# Mutating a minibinder against a glycosyltransferase 2-like protein

The target was a glycosyltransferase 2-like domain-containing protein from unclassified Candidatus Omnitrophota.

Target sequence: MDLSVVIPLYNARCIVENSVRRLTSVLDDRHLDYEILLRDDGSADGTKELLDGVSRTFPAVRWSHNPVNSGLGATLRALWQEAKGEYIIYCDCDLPFSEKIIPILWEEIQDSDIVVASRYKGGMQSYIRPLRRLTSRIYYIFCKGLFHTTVSDLGSGSVAVRKDALRKLELKAKGFDIHIEFYVKAQRAGLFIKEIAAEAVEERGGSFCLWKHGLRVVWQTLRLRWEL

Starting binder: MLDDLSEVRRRVYERLRRFFNNDDYVFYIDNDSRDGGHGIRYVYVYVYERDGDGDYVLVAIIRVYVDDDGTLFFVWRYDARRRRRWRRR

Co-folded model of the target and the binder:
């Protein structure tokens, strides 16, 4: 198994099949031995009930579920444990960098340990609302000061990692703080992290909004600093 | 539409000025796209900065992937500005 694409799902009923179709299209053209792993995090909108049909339509797809909403970190860690690929690409279901980033992540991971698509490197995100850019930059500066991270998009929805490198990180975070834990532990382990500057697509997507999750995200980040 | 390499180079240059936005930067962009395998095409960009002595110093090497619809993805292969900031710590 060359590649596992892992996708956490939460209330993704309207988008999951189309996203899988787009991913399958770019991956089939590559002649790779691949799988797509879907994990439902306790959706309430009928997402889980679609997944048998998706796996029948797309032979490379497997799926699993959390019995209740358990958080992004718990869902990703379960997906990473289930992944059989030598390389793993985490991808948000709304494909924030489109499916076209996948071949590039595959190419760039061959000489790296981790490859991150970044919305914010070099100011690439002209269609992101100015307030969201400001709040994300403030959060980036906060995390950089707290953990000395070098990654410009700590909440990137498209990340490639070599499975043997991932296995050594012993990740424990259950929520959004999984991203920070991942990069901090990767940096401390001396892993080579590469960034791709890319425009994000925010069509039909849930976008991360610091305003709606601000205090919880800040608290999780401070707690993580205490634990690291 | 964006099989035309001179249009690709124009769009790459336009985007580079967003990363490197003063007159001290000079760009060399590959004349031809390179085959990255598996249907991927890319060009290299070499970024030079004029130093205080008037010499040009290589400060970045960027691989730019080009998709069939003209979407561009920028990967830093070398970035002297980030390396200098890290070494000061």
């Amino acid at each position: 198994m060359d590649l596992s694409v892992v996708i956490p799902l939460y209330n993704a009923r309207c988008i999951v099949e189309n996203s899988v179709r787009r991913l399958t299209s770019v991956l089939d053209d590559r002649h790779l031995d691949y799988e797509i792993l879907l994990r439902d995090d306790g959706s309430a909108d009928g997402t889980k009930e679609l997944l048998d049909g998706v796996s029948r339509t797309f032979p490379a797809v497997r799926w699993s579920h959390n019995p209740v909403n358990s958080g992004l970190g718990a869902t990703l860690r379960a997906l990473w444990q289930e992944a059989k690929g030598e390389y793993i690409i985490y991808c948000d279901c709304d494909l924030p960098f489109s499916e076209k980033i996948i071949p590039i992540l595959w190419e760039e991971i061959q000489d790296s340990d981790i490859v991150v698509a970044s919305r914010y490197k070099g100011g690439m995100q002209s269609y992101i609302r100015p307030l969201r850019r400001l709040t994300s930059r403030i959060y980036y500066i906060f995390c950089k000061g707290l953990f000395h991270t070098t990654v410009s998009d700590l909440g990137s929805g498209s990340v490639a990692v070599r499975k043997d490198a991932l296995r050594k990180l012993e990740l424990k975070a259950k929520g959004f703080d999984i991203h920070i834990e991942f990069y901090v532990k990767a940096q401390r382990a001396g892993l080579f992290i590469k960034e791709i500057a890319a425009e994000a697509v925010e069509e039909r997507g849930g976008s991360f909004c610091l305003w709606k999750h601000g205090l919880r995200v800040v608290w999780q980040t401070l707690r993580l600093r205490w634990e690291l | 539409m964006l099989d035309d390499l001179s249009e690709v180079r124009r769009r790459v240059y336009e985007r580079l000025r967003r990363f490197f936005n003063n007159d001290d930067y000079v760009f060399y962009i590959d004349n031809d796209s390179r085959d990255g395998g598996h249907g991927i095409r890319y060009v290299y960009v070499y970024v030079y900065e004029r130093d205080g002595d008037g010499d040009y110093v290589l400060v970045a090497i960027i691989r730019v992937y080009v998709d069939d619809d003209g979407t561009l993805f920028f990967v830093w292969r070398y970035d002297a500005r980030r390396r200098r900031r890290w070494r000061r710590r």

All structures and changes in binding described here were computed, and none was confirmed by measurement.

## Step 1: R63L

In the starting design, the first running best, Arg63 on strand 4 formed a salt bridge with the target's Glu108. With R63L, predicted binding was weaker. The variant could not be placed reliably on the target, probably because leucine offered that acidic surface no counter-charge.

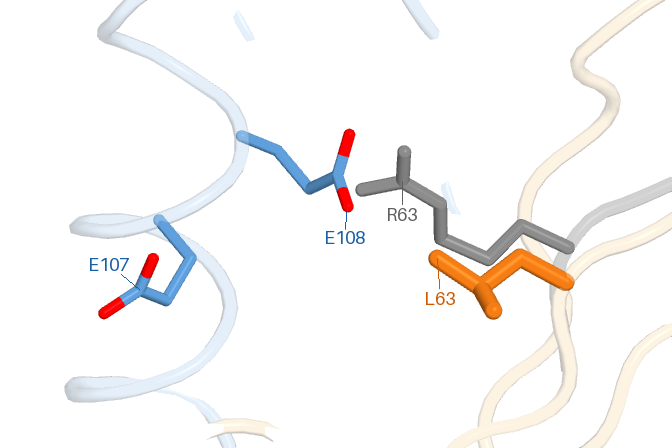
R63L near Glu107 and Glu108, with the old side chain gray, the new one orange and target residues blue. The close-ups each come from a single predicted structure, whose polar contacts are dashed; the text counts only contacts that most of the models share.

## Step 2: V75D

V75D altered a strand 5 valine that lay against the target's Glu108, Lys194 and Ile196. The variant ranked far lower, and its position on the target became uncertain. A carboxylate here would likely be partly buried beside Ile196 and repelled by Glu108.

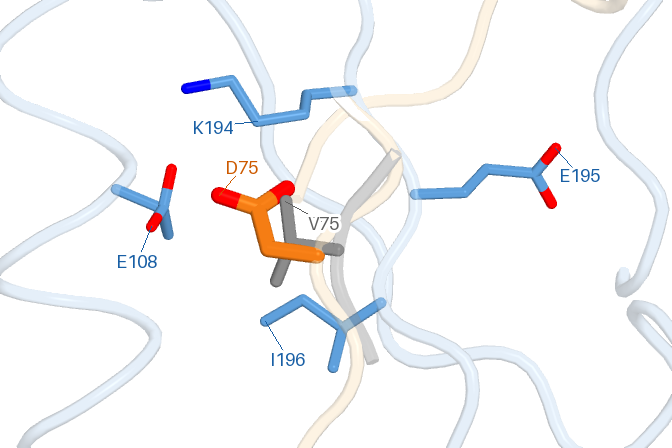
V75D laid onto the earlier pose, with target Glu108, Lys194 and Ile196.

## Step 3: F73V/F74M/W76Y

These mutations all fell on strand 5. Phe73 sat among target Ile101, Ile104, Ile196 and Ala198; Phe74 touched Met124 and made a backbone-to-backbone hydrogen bond with Ala197; Trp76 leaned on Lys121 and Ala197.

The model judged this variant less likely to bind and gave it no dependable placement. Smaller side chains presumably left the hydrophobic surface underfilled, though no single mutation could be blamed.

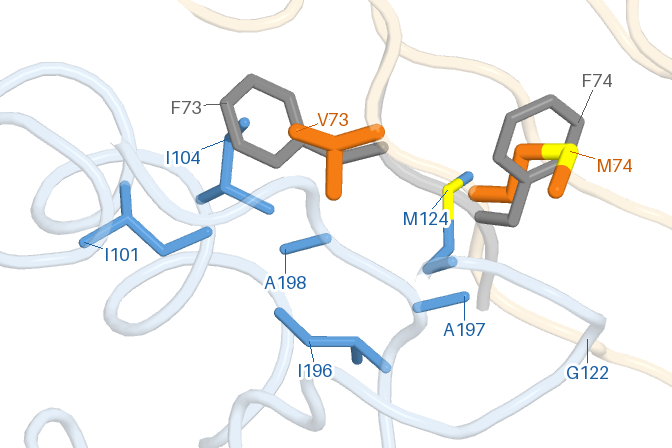
F73V and F74M with target Ile101, Ile104, Met124, Ile196 and Ala197.

## Step 4: R15E/Y65R/F74L

Arg15, on helix 1, paired with the target's Glu199. Tyr65, on strand 4, rested on Ile104 and Glu108 and hydrogen-bonded to the latter, while Phe74 covered Met124.

R15E/Y65R/F74L was expected to be a much weaker binder, with no trustworthy complex to inspect. Charge repulsion from Glu199 and the loss of aromatic packing could both have contributed.

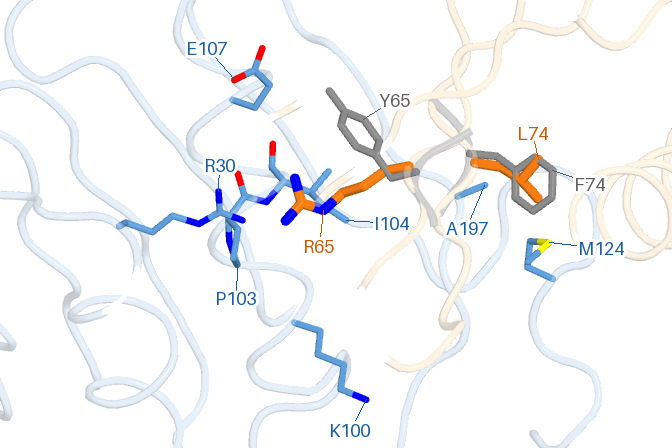
Y65R and F74L laid onto the earlier pose, near target Ile104, Glu107 and Met124.

## Step 5: Y65Q

Y65Q changed only the tyrosine that touched target Ile104 and Glu108. It was predicted to diminish binding sharply, and the docking became unreliable. Glutamine can donate a hydrogen bond, but it probably could not both cover Ile104 and reach Glu108 as the tyrosine had.

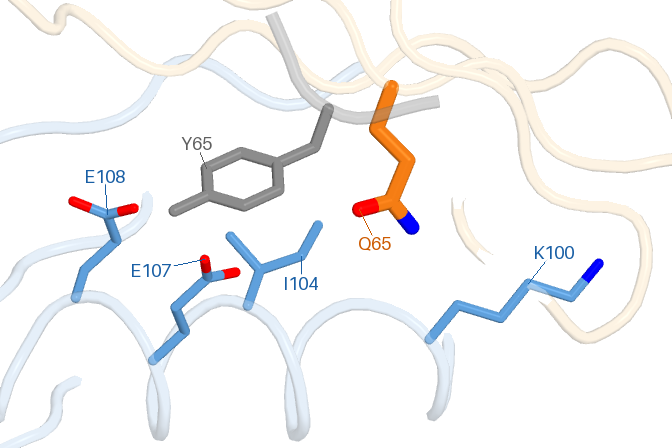
Y65Q beside target Ile104, Glu107 and Glu108.

## Step 6: L5F/R18E/R77E

On helix 1, Leu5 made no lasting target contact and Arg18 only grazed Gly122 and Ser126. Arg77, on strand 5, formed salt bridges with target Glu108 and Asp111 but also sat near the positive Lys194.

Predicted binding was essentially unchanged, and the mutations were not kept. Glu77 now faced the target's acids, and binder Phe74 lost Met124. Elsewhere, binder Arg82 gained a hydrogen bond to the Thr150 backbone and Trp86 reached Phe192. Either these shifts compensated, or the Arg77 salt bridges had been worth little.

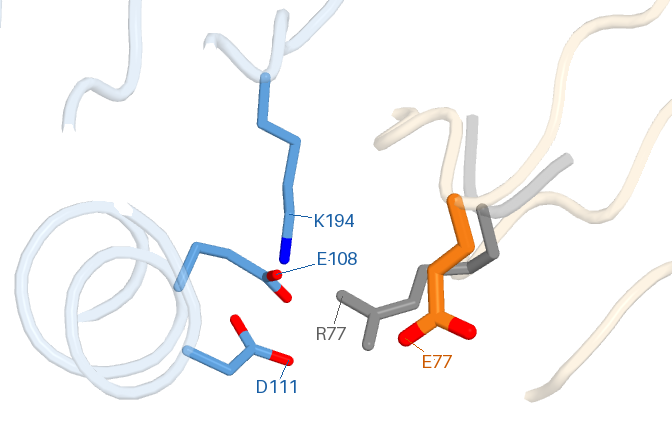
R77E with target Glu108, Asp111 and Lys194.

## Step 7: R63H/L72S

Here Arg63, the partner of target Glu108, changed along with Leu72, a strand 5 residue that brushed Ala197. The pair ranked lower and yielded no convincing complex. Histidine is shorter than arginine and mostly neutral, so a lost salt bridge would fit step 1, although L72S may have shared the cost.

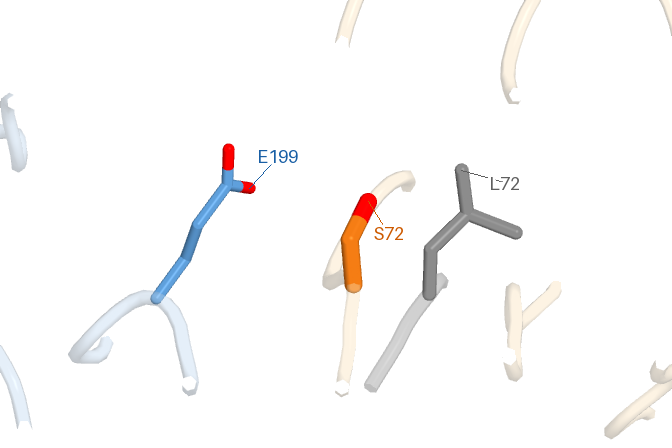
L72S near target Glu199.

## Step 8: Y65M/F74K/R82H

This step replaced Tyr65, over target Ile104 and Glu108; Phe74, against Met124; and Arg82, a loop residue near the like-charged Lys121. By the model, the variant was far less likely to bind, and its orientation was unresolved. Any relief of repulsion at position 82 was apparently outweighed by losing the two rings.

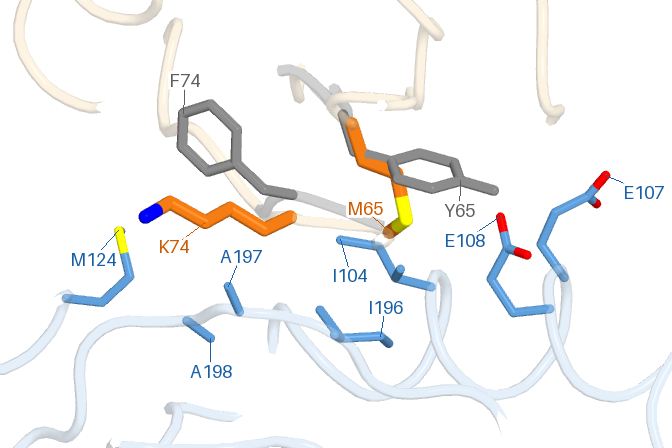
Y65M and F74K laid onto the earlier pose, with target Ile104, Glu108 and Met124.

## Step 9: L72I/F74A/R77N

Along strand 5, Leu72 lightly touched target Ala197, Phe74 met Met124 and Ala197, and Arg77 paired with Glu108 and Asp111. L72I/F74A/R77N was expected to be a weaker binder and could not be positioned with confidence. Since step 6 had tolerated a charge reversal at 77, the missing Phe74 ring was a likelier cause than R77N, though it was not tested alone.

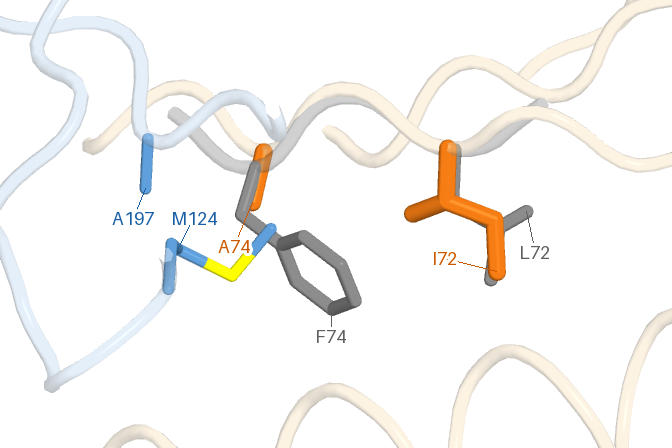
L72I and F74A near target Met124 and Ala197.

## Step 10: R18L/R63W/Y65L

Arg18 only skimmed the target's Gly122 and Ser126, whereas Arg63 and Tyr65 both engaged Glu108, the tyrosine also covering Ile104. Predicted binding was much weaker for R18L/R63W/Y65L, and no clear binding mode emerged. Neither tryptophan nor leucine was likely to reproduce those polar bonds to Glu108.

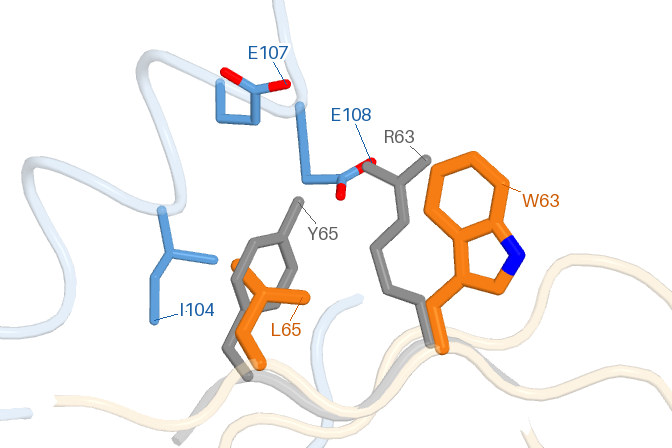
R63W and Y65L laid onto the earlier pose, with target Ile104, Glu107 and Glu108.

## Step 11: F73R

F73R replaced the ring nestled among target Ile101, Ile104, Ile196 and Ala198. It ranked far lower, without a credible placement. Arginine would have had to give up water in a hydrophobic pocket, which probably explained the drop.

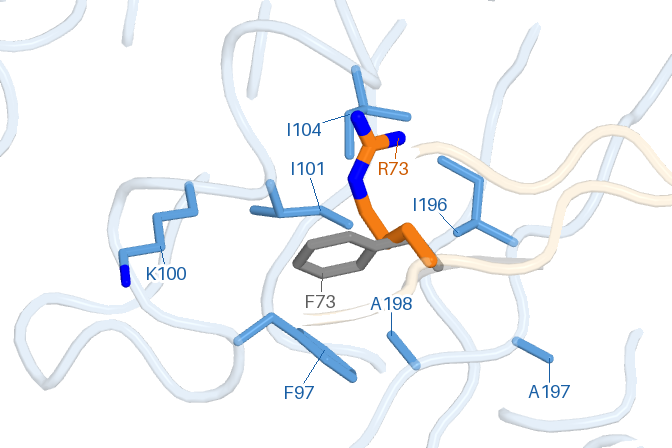
F73R laid onto the earlier pose, amid target Phe97, Ile101, Ile104 and Ile196.

## Step 12: F19W/F73Y

Phe19, on helix 1, lay against target Gly122, Met124 and Ala197, and Phe73 filled the isoleucine-lined pocket. F19W/F73Y was predicted to boost binding greatly and became the running best.

Trp19 stayed on Gly122 and Met124 and added a hydrogen bond to the Gly122 backbone. Tyr73 kept the pocket contacts, with no new bond to explain a gain. Binder His38 also hydrogen-bonded to Arg30 and reached Pro103, while Trp86 left Thr150. Keeping both sites aromatic probably preserved the fit, but the credit could not be divided.

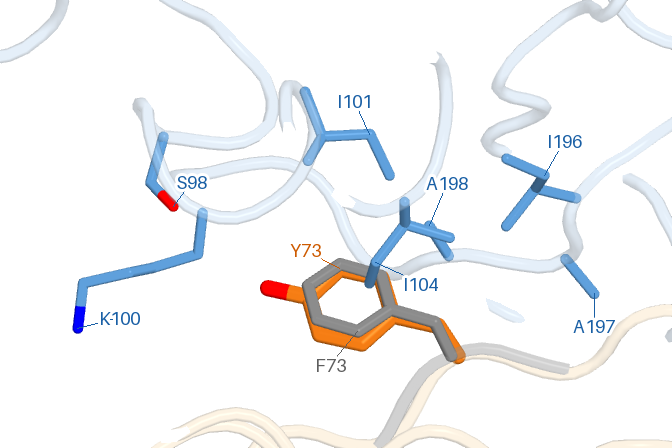
F73Y among target Ile101, Ile104, Ile196 and Ala198.

## Step 13: G36F

Gly36, on strand 2, had only a backbone hydrogen bond to the target's Arg30. G36F was expected to be a stronger binder and was carried forward. The new ring spread over target Pro103, Ile104 and Glu107, while binder Ile40 lost its contact with Pro103. Covering more of this partly hydrophobic helix face was the likely benefit.

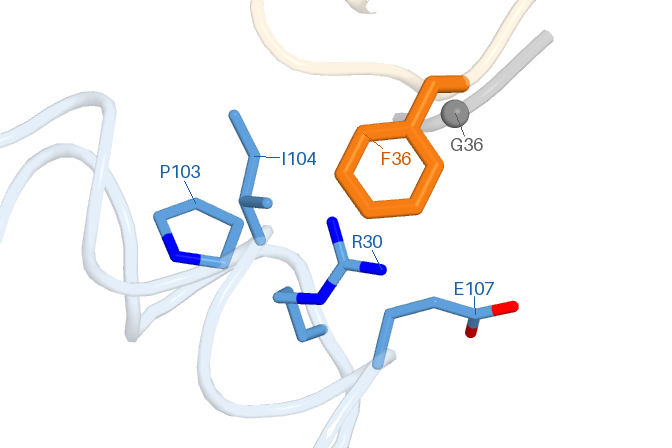
G36F with target Arg30, Pro103, Ile104 and Glu107.

## Step 14: F20Y/H38Y

Both residues were in loops. Phe20 had no persistent target contact, and His38 now touched target Val26 and Pro103 and hydrogen-bonded to the Val26 backbone. The variant ranked about level with the running best and was set aside.

Tyr38 lay against Asp29, Arg30 and Pro103 and made a backbone hydrogen bond to Lys100, but gave up Val26. This looked like an even trade.

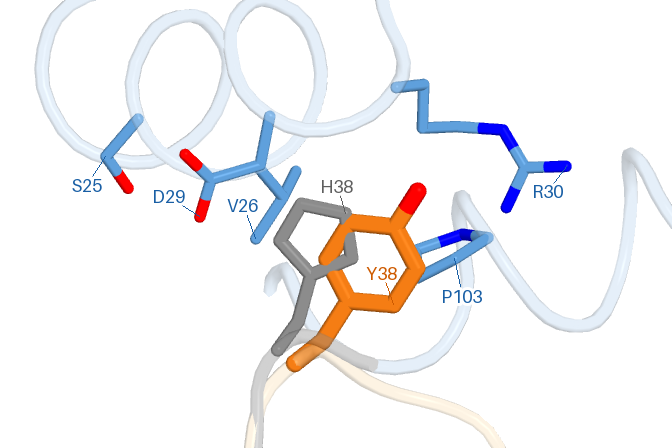
H38Y near target Val26, Asp29, Arg30 and Pro103.

## Step 15: F20Y

F20Y was next tried alone, at a position that did not engage the target. Predicted binding stayed about the same, so the running best stood. Tyr20 found no partner for its hydroxyl on the target either.

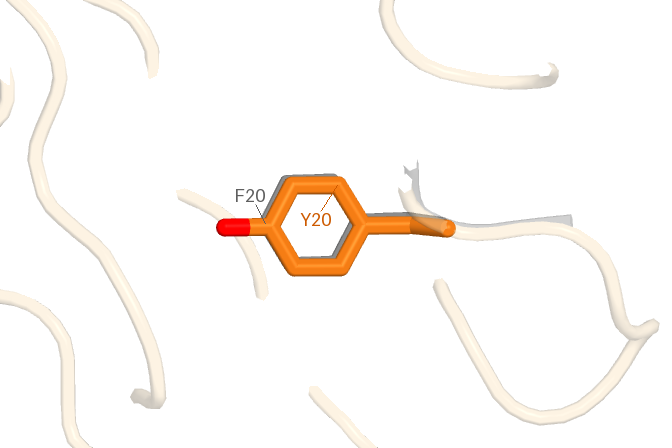
F20Y, with no target residue near enough to draw.

## Step 16: F20Y/T71R/R82N

Neither Phe20 nor Thr71, on strand 5, held a regular target contact, and Arg82 sat near the target's Lys121. The model found F20Y/T71R/R82N more likely to bind, and it became the running best.

Arg71 rested against target Val201, and Asn82 removed the like-charge pairing, although Tyr65 lost its packing on Glu108 and Arg77 its salt bridge to Asp111. Since F20Y alone had been neutral, the gain probably came from T71R, R82N or both.

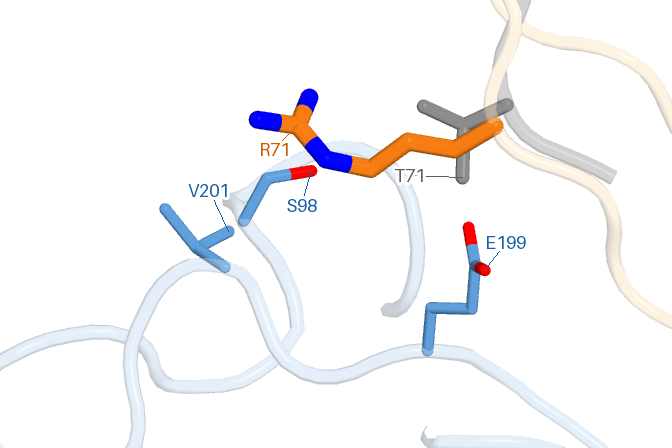
T71R with target Ser98, Glu199 and Val201.

## Step 17: R15Q/W19F/R85P

Arg15 paired with target Glu199, lay on Met124 and hydrogen-bonded to its backbone. Trp19 covered Gly122, Met124 and Ala197, and Arg85, on helix 2, grazed Phe192. The variant ranked about the same and was not adopted.

Gln15 lost the salt bridge but kept Met124 and bonded to the Gly122 backbone. Phe19 matched the tryptophan's packing, and Pro85 made no lasting contact. This target loop seemed to accept more than one arrangement, hinting that Trp19 was not essential to the gain in step 12.

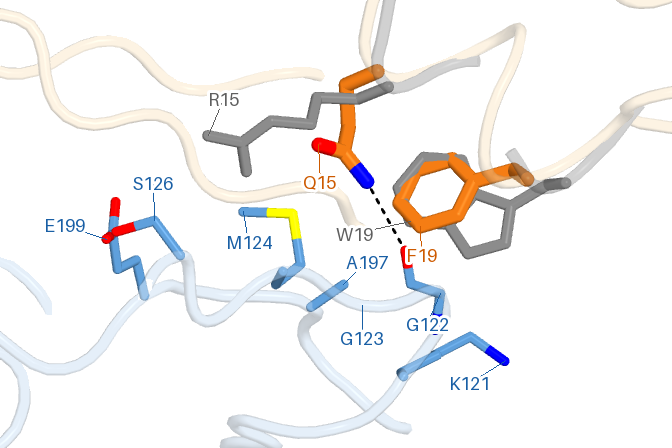
R15Q and W19F near target Gly122, Met124, Ala197 and Glu199.

## Step 18: I40V/V75I/R85Q

Ile40, on strand 3, touched target Lys100 and Ile104; Val75 met Glu108, Lys194 and Ile196; and Arg85 brushed Phe192. Together the mutations were predicted to diminish binding, and they were dropped.

Val40 no longer reached Ile104, and Ile75 lost Lys194. New contacts, including Gln85 on Phe192 and binder Tyr73 on Ile196, apparently did not compensate. A poorer fit at 40 or 75 was plausible, but neither was isolated.

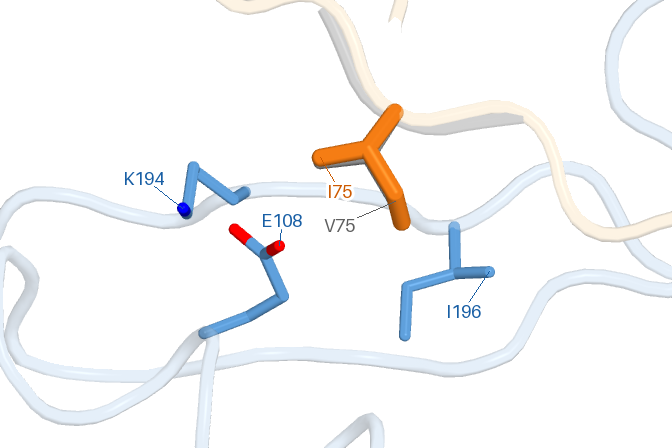
V75I with target Glu108, Lys194 and Ile196.

## The final design and the target's preferences

The best design came from step 16. It carried F19W/F20Y/G36F/T71R/F73Y/R82N, ranked far higher than the start and had a confidently predicted interface.

Final binder: MLDDLSEVRRRVYERLRRWYNNDDYVFYIDNDSRDFGHGIRYVYVYVYERDGDGDYVLVAIIRVYVDDDGRLYFVWRYDARNRRRWRRR

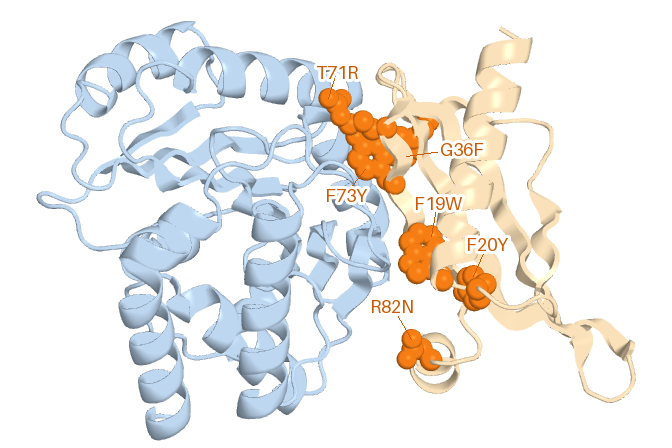
The final complex, with the target pale blue, the binder pale orange and side chains that differ from the start as orange spheres.

The predictions favored a binder whose strand 5 hydrogen-bonded through its backbone to target Ala197, with an aromatic residue at 73 in the pocket by Ile101 and Ile104, and valine at 75 against Ile196. Along the target helix, they favored Phe36 over Pro103 and Ile104, Tyr65 spanning Ile104 and Glu108, and Arg63 facing Glu107 or Glu108. With less direct evidence, they supported Ile40 beside Ile104, Phe74 and an aromatic residue at 19 against Met124, and Arg71 with a neutral residue at 82.

Binder positions 20, 38 and 77 appeared more forgiving. The predictions argued most clearly against arginine at 73, aspartate at 75, loss of the positive charge at 63, and replacing Tyr65, since every variant that did so ranked far lower.